# Reshaping a minibinder against adenylate kinase

An isoleucine on a loop stands apart in this site on a Bacillaceae adenylate kinase, where nearly every other residue belongs to a helix. Those helices present a largely hydrophobic surface with a few charged side chains. The binder was a helical miniprotein of 81 residues.

Target sequence: MFRKKESINSKRIHIIGSVASGKSTLARKLSDDMNIAYYELDNIMWERREKGDRRRSEEERTAILHSIVYQESWIVEGVHHQEWMRESLEQSDLIILLDTPKQKRTFRIIKRFIEEKAGIKKGNYKQTLRMLMKMFEWSRRFENEEKETILRLLKPYHSKVKIMKS

Starting binder: QSPAERRRRRRIRRVLARILEELLQMMRNARNRATFRQYRRIYAAFLKLLPRVDPGFARFYRRFRRQARRQQRYFQRRRRQ

Predicted complex (target, then binder):
């Protein structure tokens, strides 16, 4: 029996979600299913370099984002809700807010950490208690501080916002 | 119930115990209240979700809850000195 799933026929999709919300997984799945390129906002925010990531200027970020969001199809995912990414919201056909419950996100963070430490899943060796602390704080900040701001920013786009609890 | 699943659960339990003990040590060695509270929150989150990860862990869970309270008292006593 196939589970009934909402049909996604949009071609320009912006996905917003916290750490451990499932936003990267959703972006990859949609990209594969629809044959549409996806872009991580973090890779626009930061230039990835071997000697250390460089934070791009607002002009650089805006130019890169502009080159993407005026294409016929694209998927963008991230936690960011700053001015430089507004054009992505405006040019999108669909905005997905992944409102995964805090408890579920917390469970995912903990489960992954345990499995990587136990050697059950392959991960990098930098799964430390310090990194775990950061992920917890990012999840808490999203839930307690950032989500309300994001919802306010999305009000003008209400007709194209879909809230999902992945 | 397979032998492989039982070995996997034992490995998870050992790792989990080590993580909890390490967190207790971090609370014990915390230099300020903010850092102590940070480790305590993570520790509490682990304890809260343990029944979902391993339902048979109830007795082990109670032991670690008691230890967290001991570290709280130790930190408060040390701070006052």
């Amino acid at each position: 029996m196939f589970r009934k799933k909402e049909s996604i026929n949009s071609k320009r999709i912006h996905i917003i979600g916290s750490v451990a919300s499932g936003k990267s997984t959703l972006a990859r799945k949609l990209s594969d299913d629809m044959n549409i390129a996806y872009y991580e906002l973090d890779n626009i925010m930061w230039e990835r370099r071997e000697k250390g990531d460089r934070r791009r200027s607002e002009e650089e970020r805006t130019a890169i984002l502009h080159s993407i969001v005026y294409q016929e199809s694209w998927i963008v995912e991230g936690v960011h809700h700053q001015e430089w990414m507004r054009e992505s919201l405006e040019q999108s056909d669909l905005i997905i807010l992944l409102d995964t419950p805090k408890q579920k996100r917390t469970f995912r963070i903990i489960k992954r950490f345990i499995e990587e430490k136990a050697g059950i899943k392959k991960g990098n060796y930098k799964q430390t208690l310090r990194m775990l602390m950061k992920m917890f704080e990012w999840s808490r900040r999203f839930e307690n501080e950032e989500k309300e701001t994001i919802l306010r920013l999305l009000k003008p786009y209400h007709s194209k916002v879909k809230i999902m609890k992945s | 119930q397979s032998p492989a699943e039982r070995r996997r659960r034992r490995r998870i339990r050992r790792v989990l115990a080590r993580i909890l003990e390490e967190l207790l040590q971090m609370m014990r060695n915390a230099r300020n209240r903010a850092t102590f509270r940070q480790y305590r929150r993570i520790y509490a989150a682990f304890l809260k979700l343990l029944p979902r990860v391993d339902p048979g862990f109830a007795r082990f869970y109670r032991r670690f809850r008691r230890q967290a309270r001991r570290q709280q008292r130790y930190f408060q006593r040390r701070r006052r000195q």

All structures here were modelled, and every reported gain, loss or tie is a computational estimate rather than a measurement.

At the start, the binder's first helix ran from the target's loop residue Ile120 past Ala118 and Phe113 to Leu129. Its second helix covered the target's Phe107, Ile110, Ile114, Leu132, Met133 and Phe136. Each candidate was made from the working design, the best so far, and compared with it.

## The first helix and the target's loop

The first candidate combined R11E with I42V and ranked lower. Binder Arg11 had rested against target Ala118, which glutamate only grazed. On the second helix, the smaller valine still reached the target's Met133 and Phe136. Binder Arg18 gained a contact with target Tyr125, while binder Leu23 lost target Leu129. Thinner packing may explain the decline, though either mutation could be responsible.

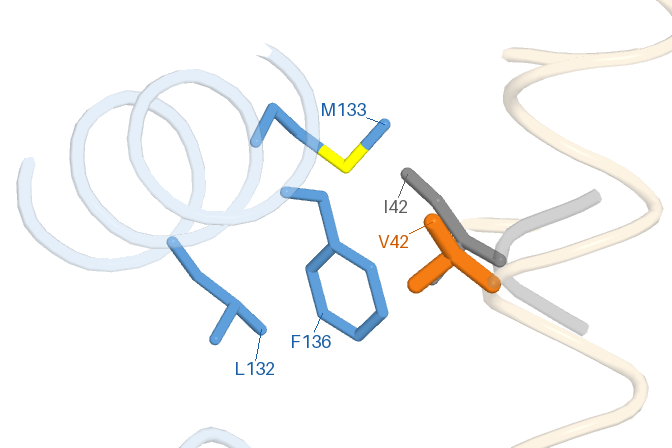
I42V beside target Leu132, Met133 and Phe136, with the old side chain gray, the new one orange and target residues blue. Here and below, any dashes link polar atoms that lie close in one sampled model; the text follows the consensus of the predictions, so the two can differ.

V15A with A34G ranked higher and became the working design. Alanine kept the valine's contacts with target Lys117 and Ala118, while position 34, in the second helix, had no lasting target contact before or after. Binder Ile19 now reached Lys117 too, and binder Arg11 eased off Ala118. A smaller residue at 15 may have let the helix settle closer, but the glycine could also have contributed.

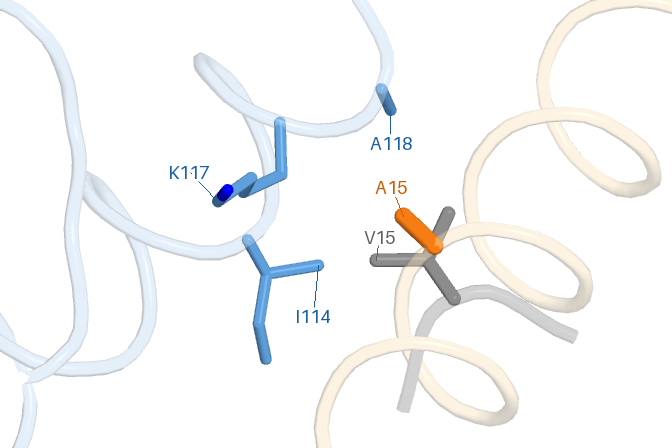
V15A with target Ile114, Lys117 and Ala118.

Next came A15N and I19G, and the candidate ranked far lower. Binder Ala15 had sat against target Lys117 and Ala118, and Ile19 had covered Phe113, Ile114 and Lys117. No reliable bound arrangement emerged, so the new contacts are unknown. Asparagine adds polar bulk, whereas glycine removes a hydrophobic side chain and tends to weaken a helix. Either could have unsettled the interface.

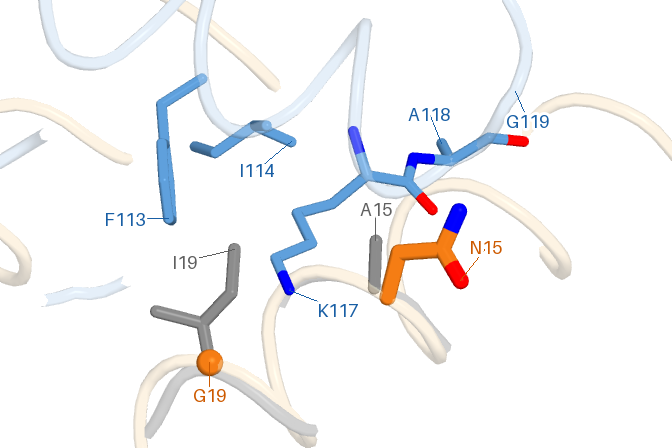
A15N and I19G laid onto the earlier design's pose, with target Phe113, Ile114, Lys117, Ala118 and Gly119.

## The hydrophobic center and its edges

Pairing R8Q with F46Y also gave a much lower rank, and the binder could not be placed with confidence. In the working design, Arg8 on the first helix formed a salt bridge with target Glu115 and leaned on Ile120. Phe46, on the second, nestled among the target's Ile110, Ile114 and Leu132. Glutamine cannot supply the charge, and tyrosine would bring a hydroxyl into nonpolar surroundings, so both were plausible liabilities.

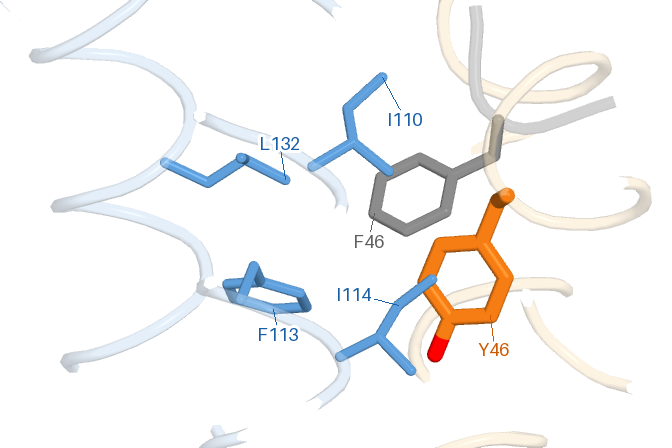
F46Y among target Ile110, Phe113, Ile114 and Leu132.

The candidate carrying R11N and M26F ranked lower. Binder Arg11 had brushed the target's Ala118, Gly119 and Ile120, and asparagine kept only a faint contact with Ala118. Farther along the first helix, phenylalanine lay against target Leu129, which methionine had scarcely reached. An added hydrophobic contact thus did not guarantee a better design.

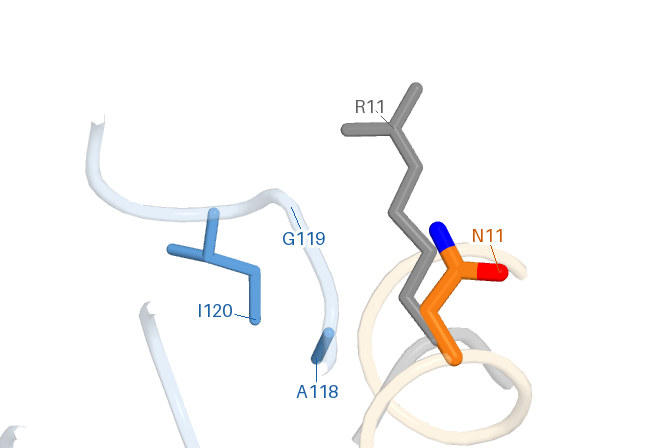
R11N near target Ala118, Gly119 and Ile120.

With R8E and L16Q, the rank fell sharply, and the model found no dependable placement. Glutamate at binder position 8 would face target Glu115 with a like charge in place of the salt bridge. Binder Leu16, also on the first helix, had lain against target Ile114, a poor partner for a polar amide. Charge repulsion and lost hydrophobic packing could each account for the result.

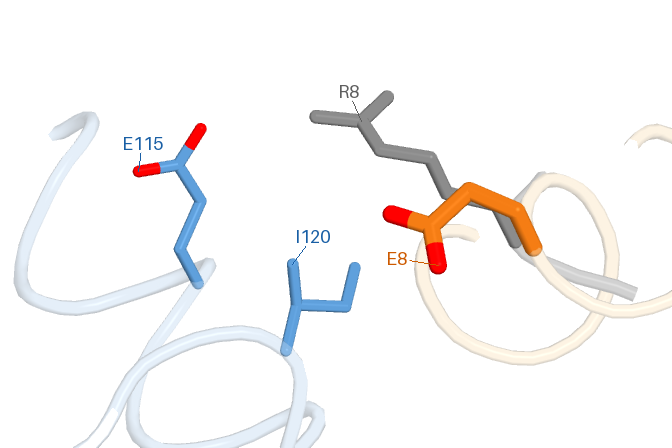
R8E laid onto the earlier design's pose, with target Glu115 and Ile120.

Q38L together with F46M ranked far lower as well. Binder Gln38, on the second helix, had touched target Met133, and Phe46 had filled the space between Ile110, Ile114 and Leu132. Both replacements were hydrophobic, yet the predicted complex became uncertain. Flexible methionine may be a poor substitute for a flat, rigid ring, although the leucine cannot be excluded as the cause.

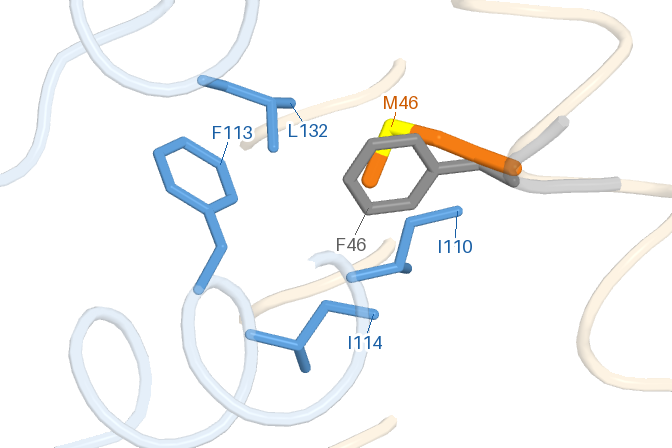
F46M among target Ile110, Phe113, Ile114 and Leu132.

A steep drop in rank followed R8M and L23F, again without a trustworthy pose. Methionine at binder position 8 might still cover target Ile120, but could not pair with the charge of Glu115. Leu23, on the first helix, had met target Leu129, where a broader ring might crowd the fit.

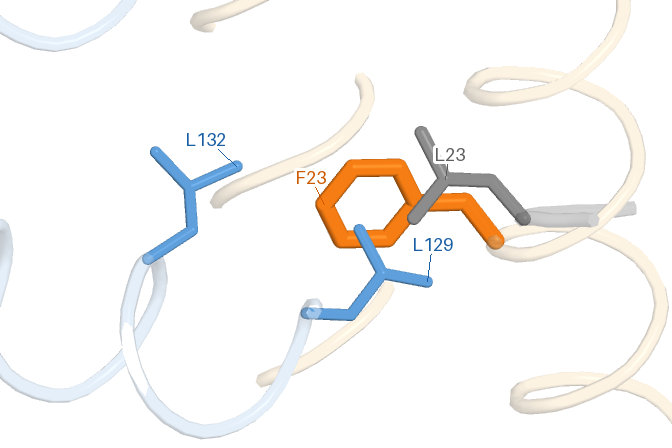
L23F beside target Leu129 and Leu132.

V53I and Q71E produced a higher-ranking candidate, and both joined the working design. At the far end of the second helix, isoleucine kept the valine's contact with target Ile114 and offered a little more hydrophobic surface. Position 71, on the third helix, stayed clear of the target, while binder Arg11 gained a contact with Ile120. Fuller packing is one possible explanation. Glutamate might also have helped by offsetting the binder's strong positive charge.

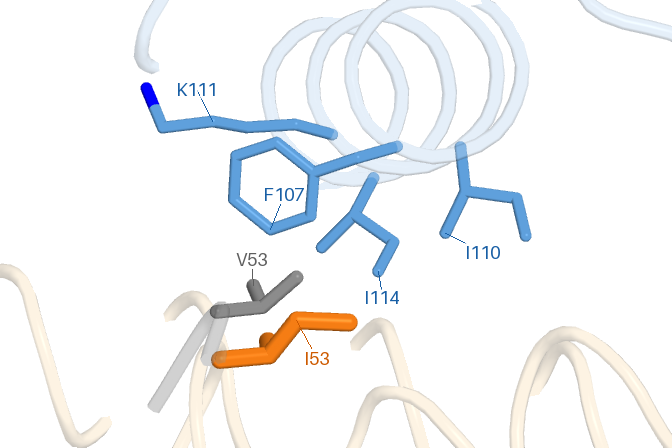
V53I with target Phe107, Ile110, Lys111 and Ile114.

## Along the two contact helices

R11L with R52P ranked lower. Leucine preserved the contact of binder Arg11 with target Ile120, and proline still met target Phe107, as Arg52 had. The losses lay elsewhere on the second helix: Ile42 left target Leu132, Ala45 left Phe136, and Ile53 left Ile114. Proline lacks the backbone hydrogen that helices use for hydrogen bonding, so it may have distorted this one. Still, every candidate that replaced Arg11 had ranked lower, leaving leucine a suspect too.

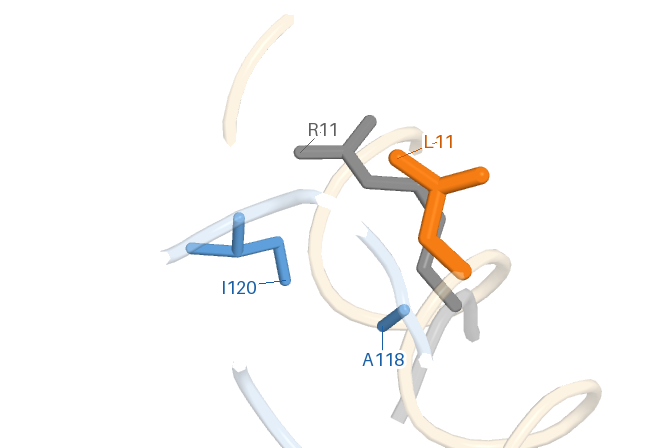
R11L next to target Ala118 and Ile120.

Combining A15I and A45N sent the rank far lower and left the binder's position unresolved. The two alanines had sat close to the target, Ala15 against Lys117 and Ala118, and Ala45 on the second helix against Phe136. Enlarging either could hold the helices apart. For position 15, that reading agreed with the earlier valine and asparagine results, though none was an isolated change.

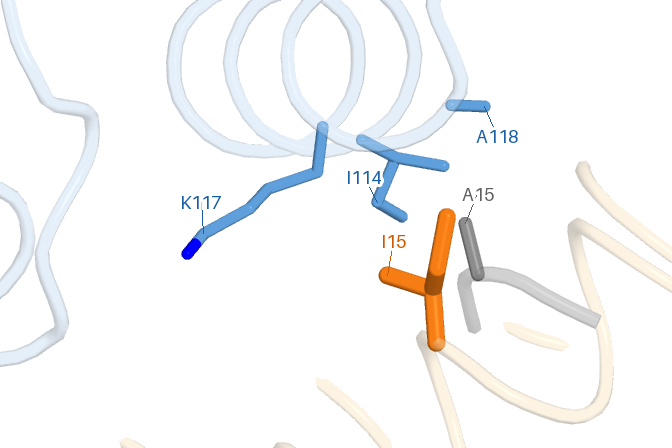
A15I with target Ile114, Lys117 and Ala118.

The candidate with L16E and Y39Q ranked much lower, with no convincing complex. Binder Leu16 had covered target Ile114, and Tyr39 on the second helix had leaned on Met133. Burying a charge against isoleucine is usually costly, and both polar replacements of Leu16 had now accompanied large declines. The share owed to Y39Q could not be separated.

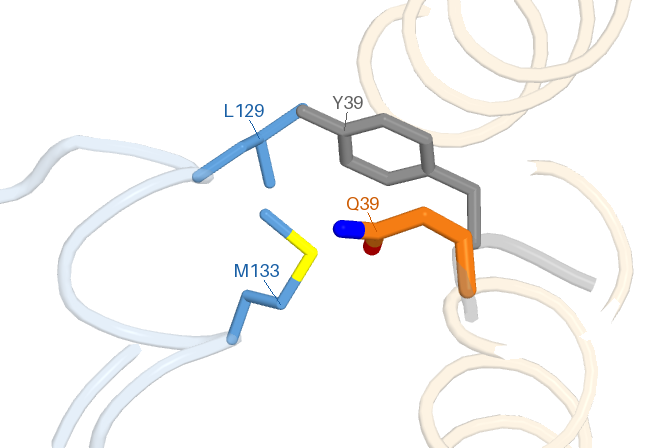
Y39Q laid onto the earlier design's pose, with target Leu129 and Met133.

Y39F plus F46N likewise ranked far lower and yielded no credible pose. The first mutation only removed a hydroxyl from the ring beside target Met133. The second put a small polar amide where binder Phe46 had met Ile110, Ile114 and Leu132. Given the tyrosine and methionine results at 46, losing that phenylalanine seemed the likelier cause.

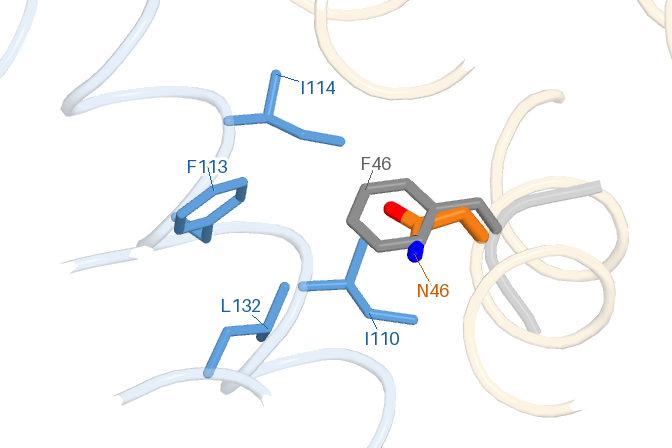
F46N among target Ile110, Phe113, Ile114 and Leu132.

## The second helix, from Met133 to Phe107

I42Q and L49V left the rank about level, so the working design stayed unchanged. Glutamine kept the contacts of binder Ile42 with target Leu132, Met133 and Phe136, presumably through its nonpolar stem. Valine retained target Phe107 and Ile110 but lost Thr106. Binder Phe46 gained Phe113 and Ile53 gained Phe107 and Lys111, while Ala45 lost Phe136. These shifts may have roughly cancelled.

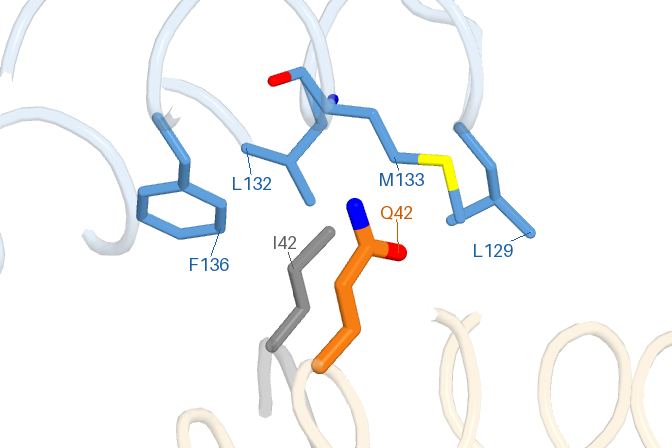
I42Q with target Leu129, Leu132, Met133 and Phe136.

The candidate bearing Y39A and L49H ranked higher and became the working design. Alanine gave up the tyrosine's contact with target Met133. Histidine kept Phe107 but not the leucine's contacts with Thr106 and Ile110. Meanwhile, binder Met26 settled against target Leu129 and Met133, and Gln38 formed a hydrogen bond to the Met133 backbone. Removing the tyrosine may have made room for these neighbors, and the histidine ring may suit Phe107, but neither mutation was tested alone.

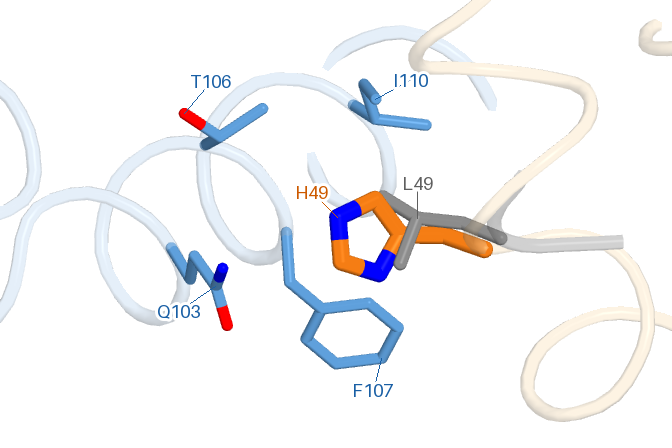
L49H with target Gln103, Thr106, Phe107 and Ile110.

## The whole interface

The best design carried V15A, A34G, Y39A, L49H, V53I and Q71E. It ranked far higher than the start, with a confidently predicted interface.

Final binder: QSPAERRRRRRIRRALARILEELLQMMRNARNRGTFRQARRIYAAFLKHLPRIDPGFARFYRRFRRQARREQRYFQRRRRQ

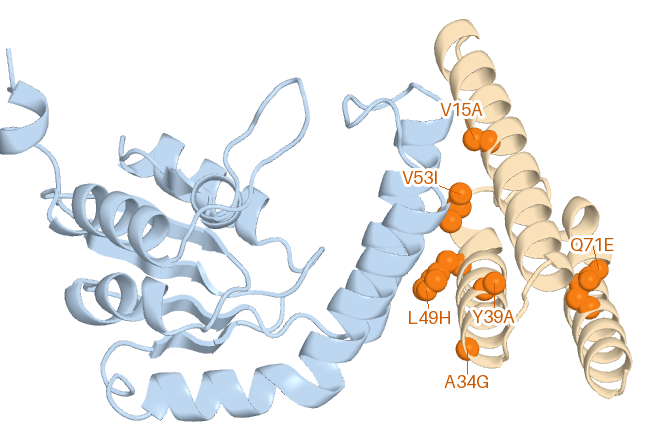
The final complex, with the target pale blue, the binder pale orange and the side chains that differ from the start as orange spheres.

Because mutations came in pairs, the lessons for individual positions are inferences. The predictions favor a hydrophobic core built from binder Phe46, facing target Ile110, Ile114 and Leu132, with Leu16, Ile19 and Ile53 also gathered around Ile114. At the loop end, they favor a positive Arg8 opposite target Glu115, and keeping Arg11.

Small side chains appear to suit binder position 15, against target Lys117 and Ala118, and position 45, against Phe136. Alanine at 39 fits alongside binder Met26 and Gln38 on target Met133, with Leu23 on Leu129 nearby. Positions 42 and 49 seem more tolerant of polarity, provided they still cover the target's Phe136 and Phe107, respectively.

The predictions argue against replacing binder Phe46, removing the charge at 8, putting polar groups at 16, adding bulk at 15, or placing glycine at 19 or proline at 52 within the contact helices.